# Reshaping a minibinder against a pyrophosphokinase

The target is 2-amino-4-hydroxy-6-hydroxymethyldihydropteridine pyrophosphokinase, an enzyme of folate biosynthesis, and the starting design is a 73-residue minibinder.

Target: MATTDAFIGLGSNLADPTAQLARAVAELAALPDTTLVAQSTFYSSRPVGPQDQPDFVNGAVWLQTRLTPLQLLDHLQEIEQHHGRERKQHWGPRTLDLDLLMYGDDTICSERLTVPHPELPNRDFVLQPLLDLKADLALPNGQSLVDLRKQCPDNNLRPLPPLSREPISPG

Starting design: QRRRFLFYDENGRLVIEAYSEEEFLAKLFRLAEAGRISERRIERFLKRYGYSSVEEFERVMRRAAEAFLRRRR

Computed backbone of the complex, before any changes:
Amino acid sequence: MATTDAFIGLGSNLADPTAQLARAVAELAALPDTTLVAQSTFYSSRPVGPQDQPDFVNGAVWLQTRLTPLQLLDHLQEIEQHHGRERKQHWGPRTLDLDLLMYGDDTICSERLTVPHPELPNRDFVLQPLLDLKADLALPNGQSLVDLRKQCPDNNLRPLPPLSREPISPG
Amino acid sequence: QRRRFLFYDENGRLVIEAYSEEEFLAKLFRLAEAGRISERRIERFLKRYGYSSVEEFERVMRRAAEAFLRRRR
Repeated sequence: MATTDAFIGLGSNLADPTAQLARAVAELAALPDTTLVAQSTFYSSRPVGPQDQPDFVNGAVWLQTRLTPLQLLDHLQEIEQHHGRERKQHWGPRTLDLDLLMYGDDTICSERLTVPHPELPNRDFVLQPLLDLKADLALPNGQSLVDLRKQCPDNNLRPLPPLSREPISPG
Repeated sequence: QRRRFLFYDENGRLVIEAYSEEEFLAKLFRLAEAGRISERRIERFLKRYGYSSVEEFERVMRRAAEAFLRRRR
């Protein structure tokens, strides 16, 4: 009956990426044997300029789940494909990236999955959303994410305002 | 709470479960010695874990295996 804390990174680089991420959060909240505990602020990290939309937007969610790491990955990939609108044999650009960042205190190695995610310790756009979710978060090896964030280069990460509408999940 | 290290084969079956990095690398080394891990998978691990070469990875695995054996009694 034990649940595991799983942390999912989200990223999108297409038109209206914050809407894409918000929809993905709702889909993650609806996974079987899973509860959404919290979601982070969304962040953009792009040059200051007269650009219409951020080139890339990131966020994170904290789930409690009974799904195994590979079952959870399968669901993440299904959500990604739903957003990618796979039409044909041609690869289109992906509109959504969902990454399993941490799964309890596990270190996981498989062809499909590496946990903790390899980019986690080195990217402000991964670390900052995770810290929004849980300020005392640490890697399985004991390194605190606060310390990792302090060591990480500042790439002018900018928080984005929340969407104007409430979460849409009619319960 | 013990840290867990999990390694899955290409069919998604769990083939290593270890509770220290040394134990994990020692078990991984034994799979490699037995020919149970392909060279392609070893190269993928090098990329993901930041090792600069196959020789570095093999040195790390051998060191871990030696440490694990020293501890068995």

The binder lays its first strand alongside a target strand, with Arg4, Leu6 and Tyr8 making backbone hydrogen bonds to target Thr107 and Cys109. Arg4 also forms a salt bridge with target Asp106. From the binder's second helix, Phe45 and Tyr49 rest against target Cys109, while Arg41 and Arg44 pair with target Glu111.

Every structure and outcome here is a computed prediction rather than a laboratory measurement. Each mutant is built on and compared with the template, the best design so far.

## Phe5 to Met and Arg44 to Glu

This mutant scores below the starting design and is set aside. In the template, Phe5 lies against target Thr107 and Arg44 pairs with target Glu111. The mutant cannot be placed reliably, so its contacts are unknown. Repulsion between glutamates is plausible, but neither replacement is tested alone.

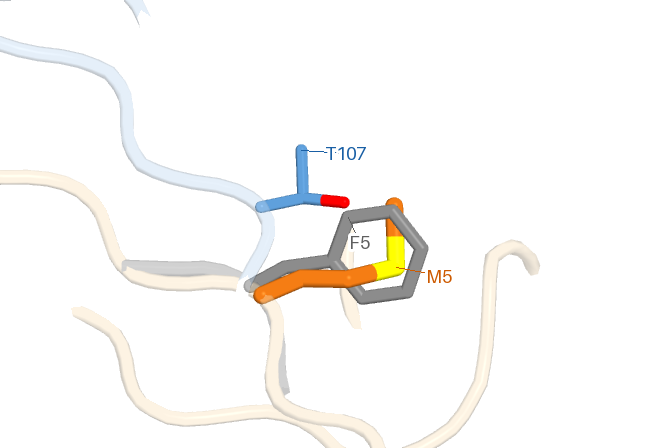
Phe5 to Met beside target Thr107, with the old side chain gray, the new one orange and the target blue. These views use one predicted model apiece and draw its polar contacts as dashes; the text counts only contacts that most of the models share.

## Arg48 to Gln

Glutamine here is expected to enhance affinity, and the mutant becomes the template. Arg48, on the second helix, hydrogen-bonds to target Thr114 and the backbone of target Ser110, whereas Gln48 only grazes Thr114. These thinner contacts do not explain the gain.

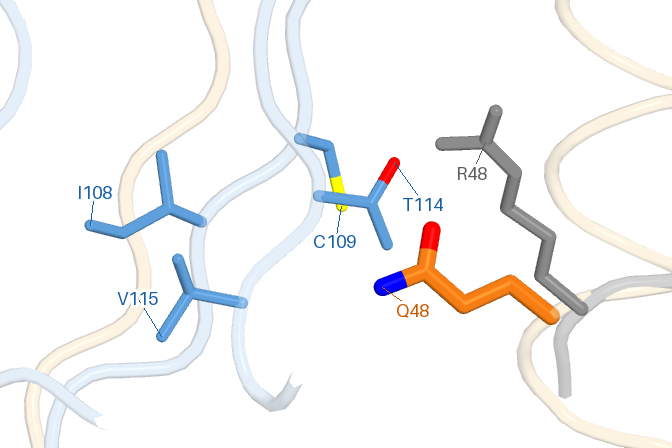
Arg48 to Gln, with the old binder overlaid on the new pose, near target Ile108, Cys109, Thr114 and Val115.

## Tyr49 to Phe

The mutant scores above the template and is carried forward. In the Gln48 template, Tyr49 merely brushes target Thr107 and Cys109, but Phe49 settles against both. Binder Phe24 also gains contact with target Cys109, and Phe45 with target Ser110. Removing the hydroxyl may let the ring sit closer without burying a polar group.

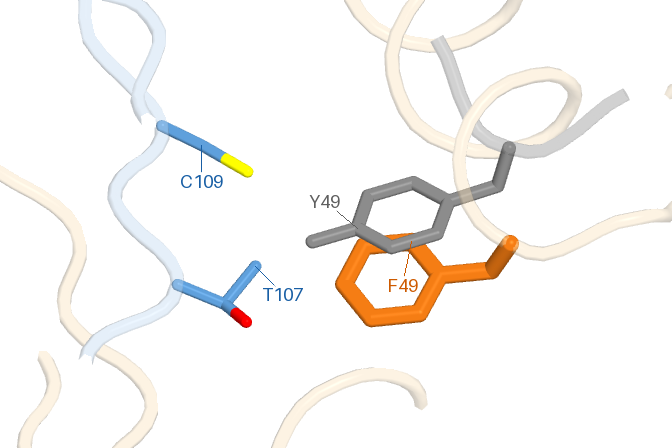
Tyr49 to Phe beside target Thr107 and Cys109.

## Leu6 to Ile and Phe45 to Arg

Together these replacements score far below the template. Ile6 preserves the strand pairing and the contact with target Ile108, and adds one with target Asp106. Arg45 still meets target Cys109, but hydrogen-bonds to the backbone of target Ser110, a residue the ring had leaned against. Putting a charge among the aromatic rings may be costly, although the branching of isoleucine could also matter.

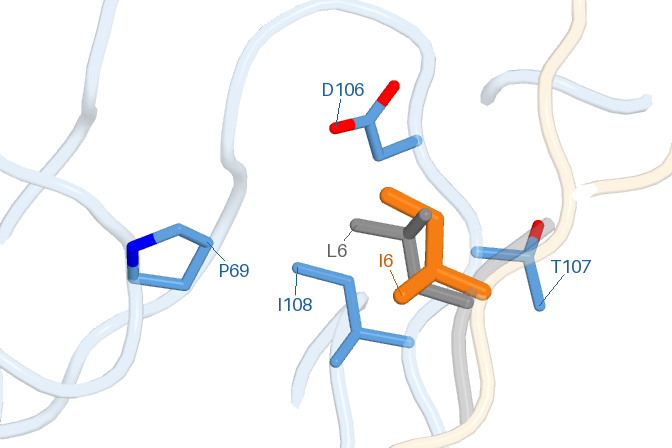
Leu6 to Ile near target Pro69, Asp106, Thr107 and Ile108.

## Gln48 to Asn

This replacement is expected to reduce affinity sharply, so glutamine stays. In the current template Gln48 rests against target Thr114, which Asn48 scarcely reaches. Asparagine carries the same amide on a chain one carbon shorter. With the longer, charged arginine also less favored, the position seems to suit a neutral side chain of intermediate reach.

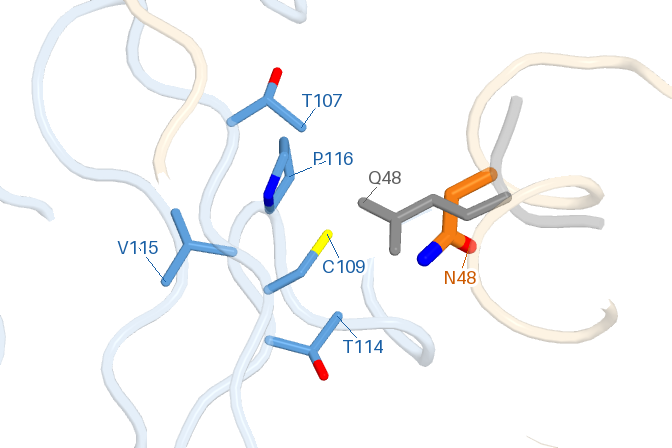
Gln48 to Asn near target Thr107, Cys109, Thr114, Val115 and Pro116.

## Arg3 to Trp and Gly12 to Tyr

The pair scores far below the template. Both positions lie in loops: Arg3 touches target Pro140 and Asn141 and hydrogen-bonds to the proline's backbone, while Gly12 skims target Leu70. No dependable arrangement emerges for the mutant. Either bulky ring might be hard to accommodate, and losing glycine could strain its loop.

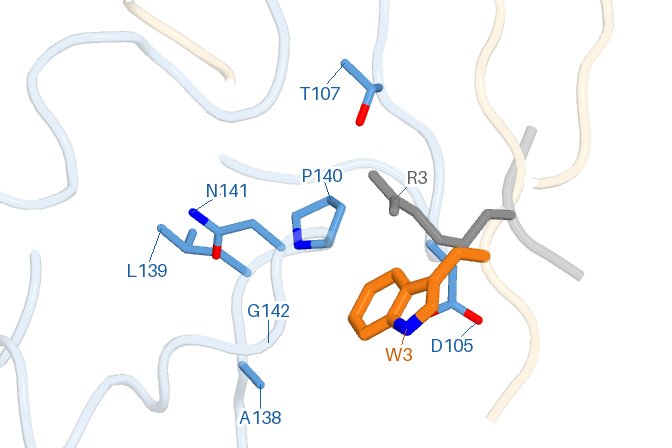
Arg3 to Trp near target Asp105, Thr107 and the stretch from Ala138 to Gly142.

## Arg3 to Lys and Glu33 to Arg

These replacements are expected to enhance affinity, and both enter the template. Lys3 keeps the positive charge but leaves target Pro140 and Asn141 to lie against target Asp105, an acidic neighbor that may suit it. Position 33, on the first helix, has no lasting target contact before or after. Its charge reversal could still help indirectly, so the credit cannot be assigned.

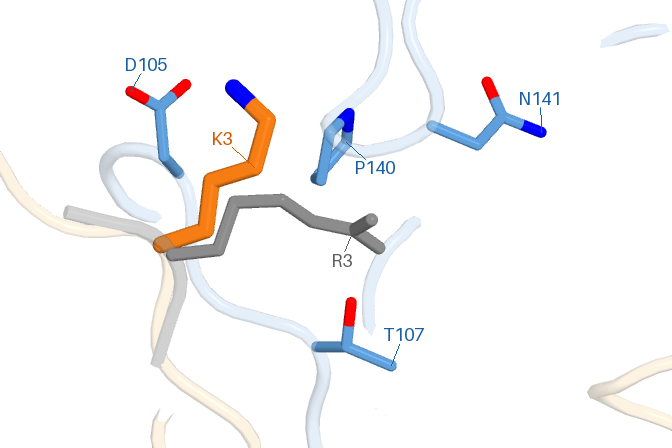
Arg3 to Lys near target Asp105, Thr107, Pro140 and Asn141.

## Phe5 to Tyr

The mutant scores about level with the template, which keeps Phe5. Either ring extends from the binder's strand onto target Thr107, and the added hydroxyl appears to contribute little.

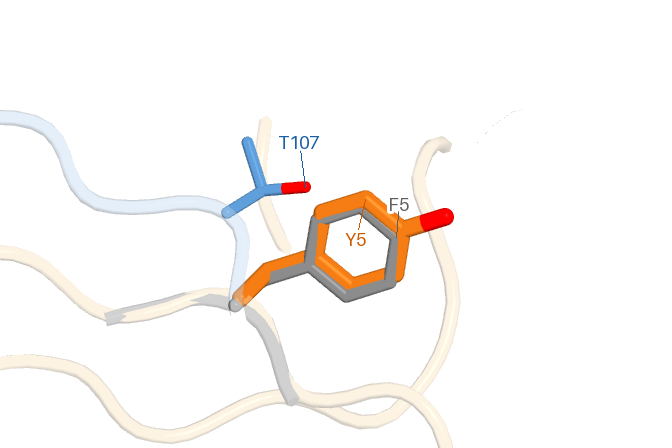
Phe5 to Tyr beside target Thr107.

## Phe24 to Trp

Tryptophan at this first-helix position scores below the template. It touches target Cys109 as phenylalanine does, but contacts shift elsewhere. Leu6 loses target Asp106, and Tyr8 takes over from Phe45 against target Ser110. Target Glu111 gains a salt bridge with binder Arg40, along with a like-charged neighbor in binder Glu10. The larger ring may be nudging the interface into a poorer fit.

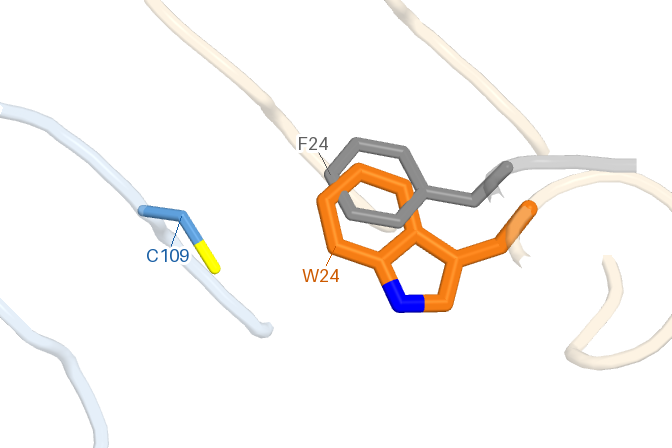
Phe24 to Trp beside target Cys109.

## Lys3 to Trp

This mutant is expected to reduce affinity greatly. Trp3 retains lysine's contact with target Asp105 and adds target Leu139 and Pro140, while Arg4 gains a backbone hydrogen bond to that aspartate. More contact is therefore no guarantee of improvement. Losing a positive charge beside an acidic patch could explain the result, and would also fit the earlier mutant containing Trp3.

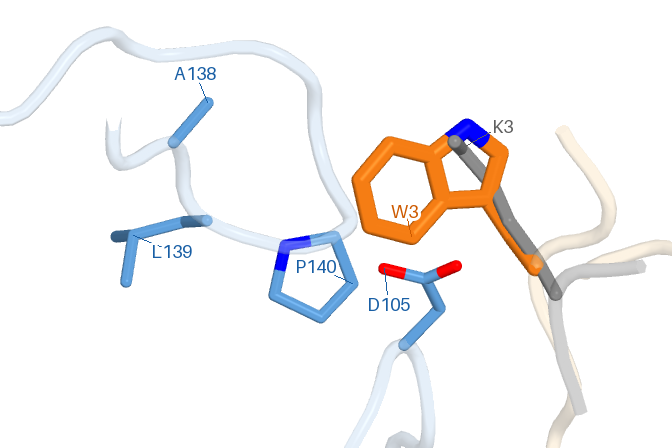
Lys3 to Trp near target Asp105, Ala138, Leu139 and Pro140.

## Tyr8 to Trp and Phe49 to Ser

The combination scores far below the template. Tyr8 normally lies against target Leu70 and Ile108, and Phe49 covers target Thr107 and Cys109. The mutant's placement is too uncertain to show new contacts. Tryptophan may crowd the paired strands, serine may leave a gap, or both may happen.

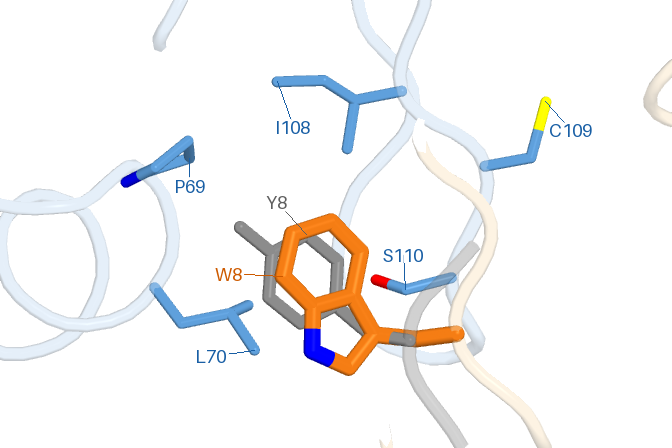
Tyr8 to Trp near target Pro69, Leu70, Ile108, Cys109 and Ser110.

## Phe7 to Tyr and Ala67 to Glu

This mutant scores above the template and takes its place. Tyr7 sits against target Cys109 just as Phe7 does, and position 67, on the third helix, has no persistent target contact in either form. The contacts reveal neither the reason for the gain nor which replacement supplies it.

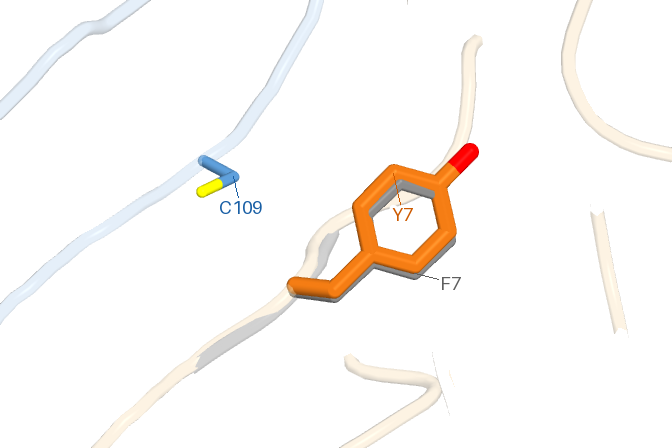
Phe7 to Tyr beside target Cys109.

## Phe5 to Tyr and Leu6 to Lys

Making both replacements is expected to reduce affinity. Tyr5 stays on target Thr107. Lys6 keeps the backbone pairing and forms a salt bridge with target Asp106, but gives up leucine's contact with target Ile108. Because Tyr5 alone is neutral on an earlier template, Lys6 is the likelier cause, suggesting that nonpolar contact matters more here than an added charge pair.

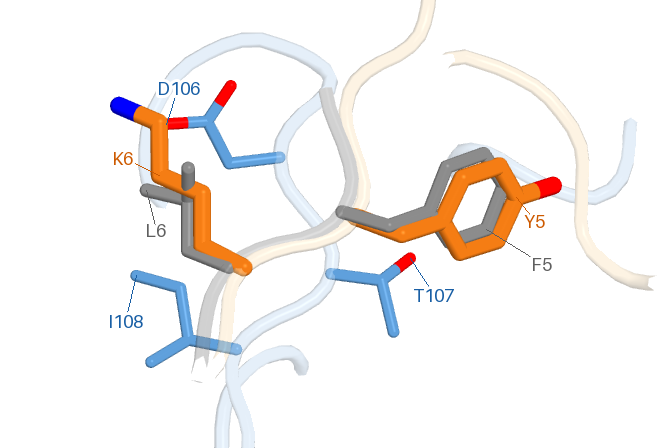
Leu6 to Lys and Phe5 to Tyr along target Asp106, Thr107 and Ile108.

## Arg30 to Glu

Predicted affinity is essentially unchanged, and Arg30 stays. Neither side chain consistently reaches the target from this spot on the first helix, which may be why reversing the charge is tolerated.

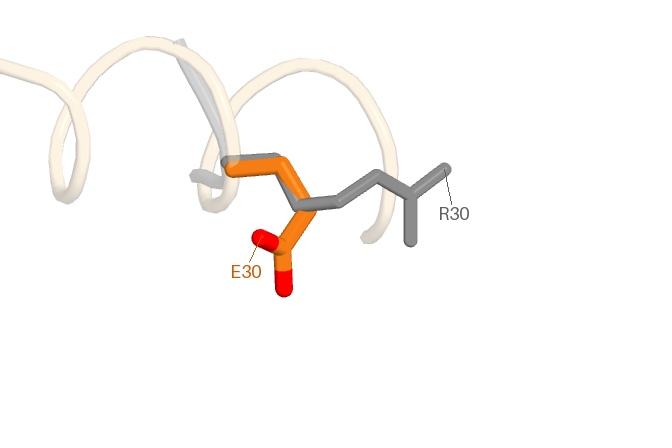
Arg30 to Glu, with no target residue near enough to draw.

## Val54 to Ile

The mutant scores on a par with the template and is not adopted. This conservative replacement adds a carbon on the third helix, where neither residue maintains contact with the target.

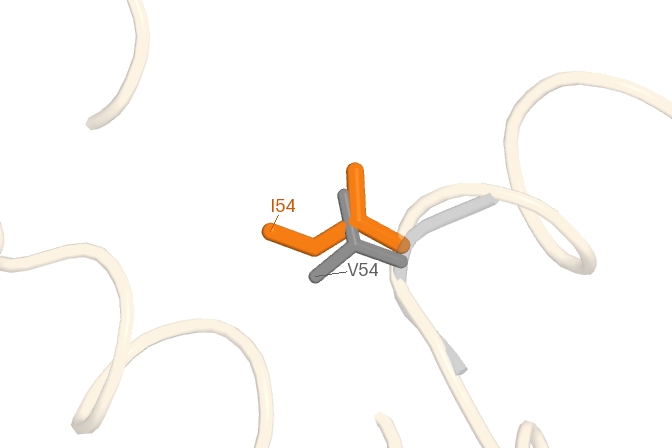
Val54 to Ile, with no target residue within drawing range.

## The resulting design

The best design carries Arg3 to Lys, Phe7 to Tyr, Glu33 to Arg, Arg48 to Gln, Tyr49 to Phe and Ala67 to Glu. It scores far above the start, with a confidently predicted interface.

Final design: QRKRFLYYDENGRLVIEAYSEEEFLAKLFRLARAGRISERRIERFLKQFGYSSVEEFERVMRRAAEEFLRRRR

In this model the strand pairing persists, and Lys3 hydrogen-bonds to the backbone of target Pro140. Gln48 rests on target Thr114 and hydrogen-bonds to the backbones of target Ile108 and Val115, which may explain why its reach matters.

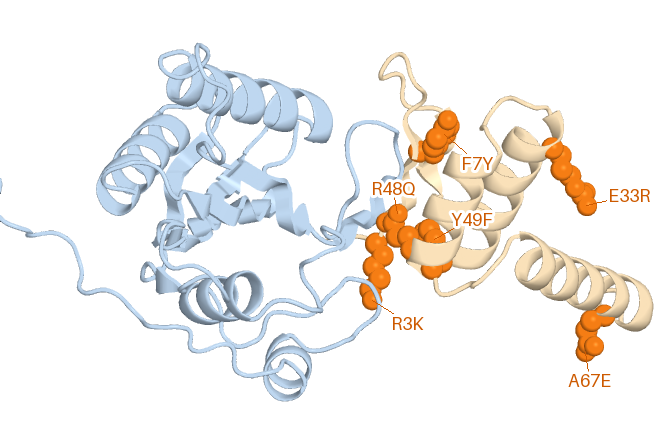
The final complex, with the target pale blue, the binder pale orange and side chains that differ from the start as orange spheres.

## What this target wants from a binder

The predictions favor a binder strand that pairs with target Thr107 and Cys109 through positions 4, 6 and 8, with nonpolar Leu6 and aromatic Tyr8 covering target Ile108. Around target Cys109 they favor the rings of Tyr7, Phe24, Phe45 and Phe49, while position 5 accepts either phenylalanine or tyrosine. The clearest individual gains come from phenylalanine at 49 and glutamine at 48. The best-scoring design also keeps positive side chains at 3 and 4, near target Asp105 and Asp106, and at 41 and 44, facing target Glu111.

The predictions disfavor tryptophan at 3 or 24, asparagine at 48 and probably lysine at 6. Glu44, Arg45, Trp8 and Ser49 in the binder also warrant caution, though each appears only alongside another replacement.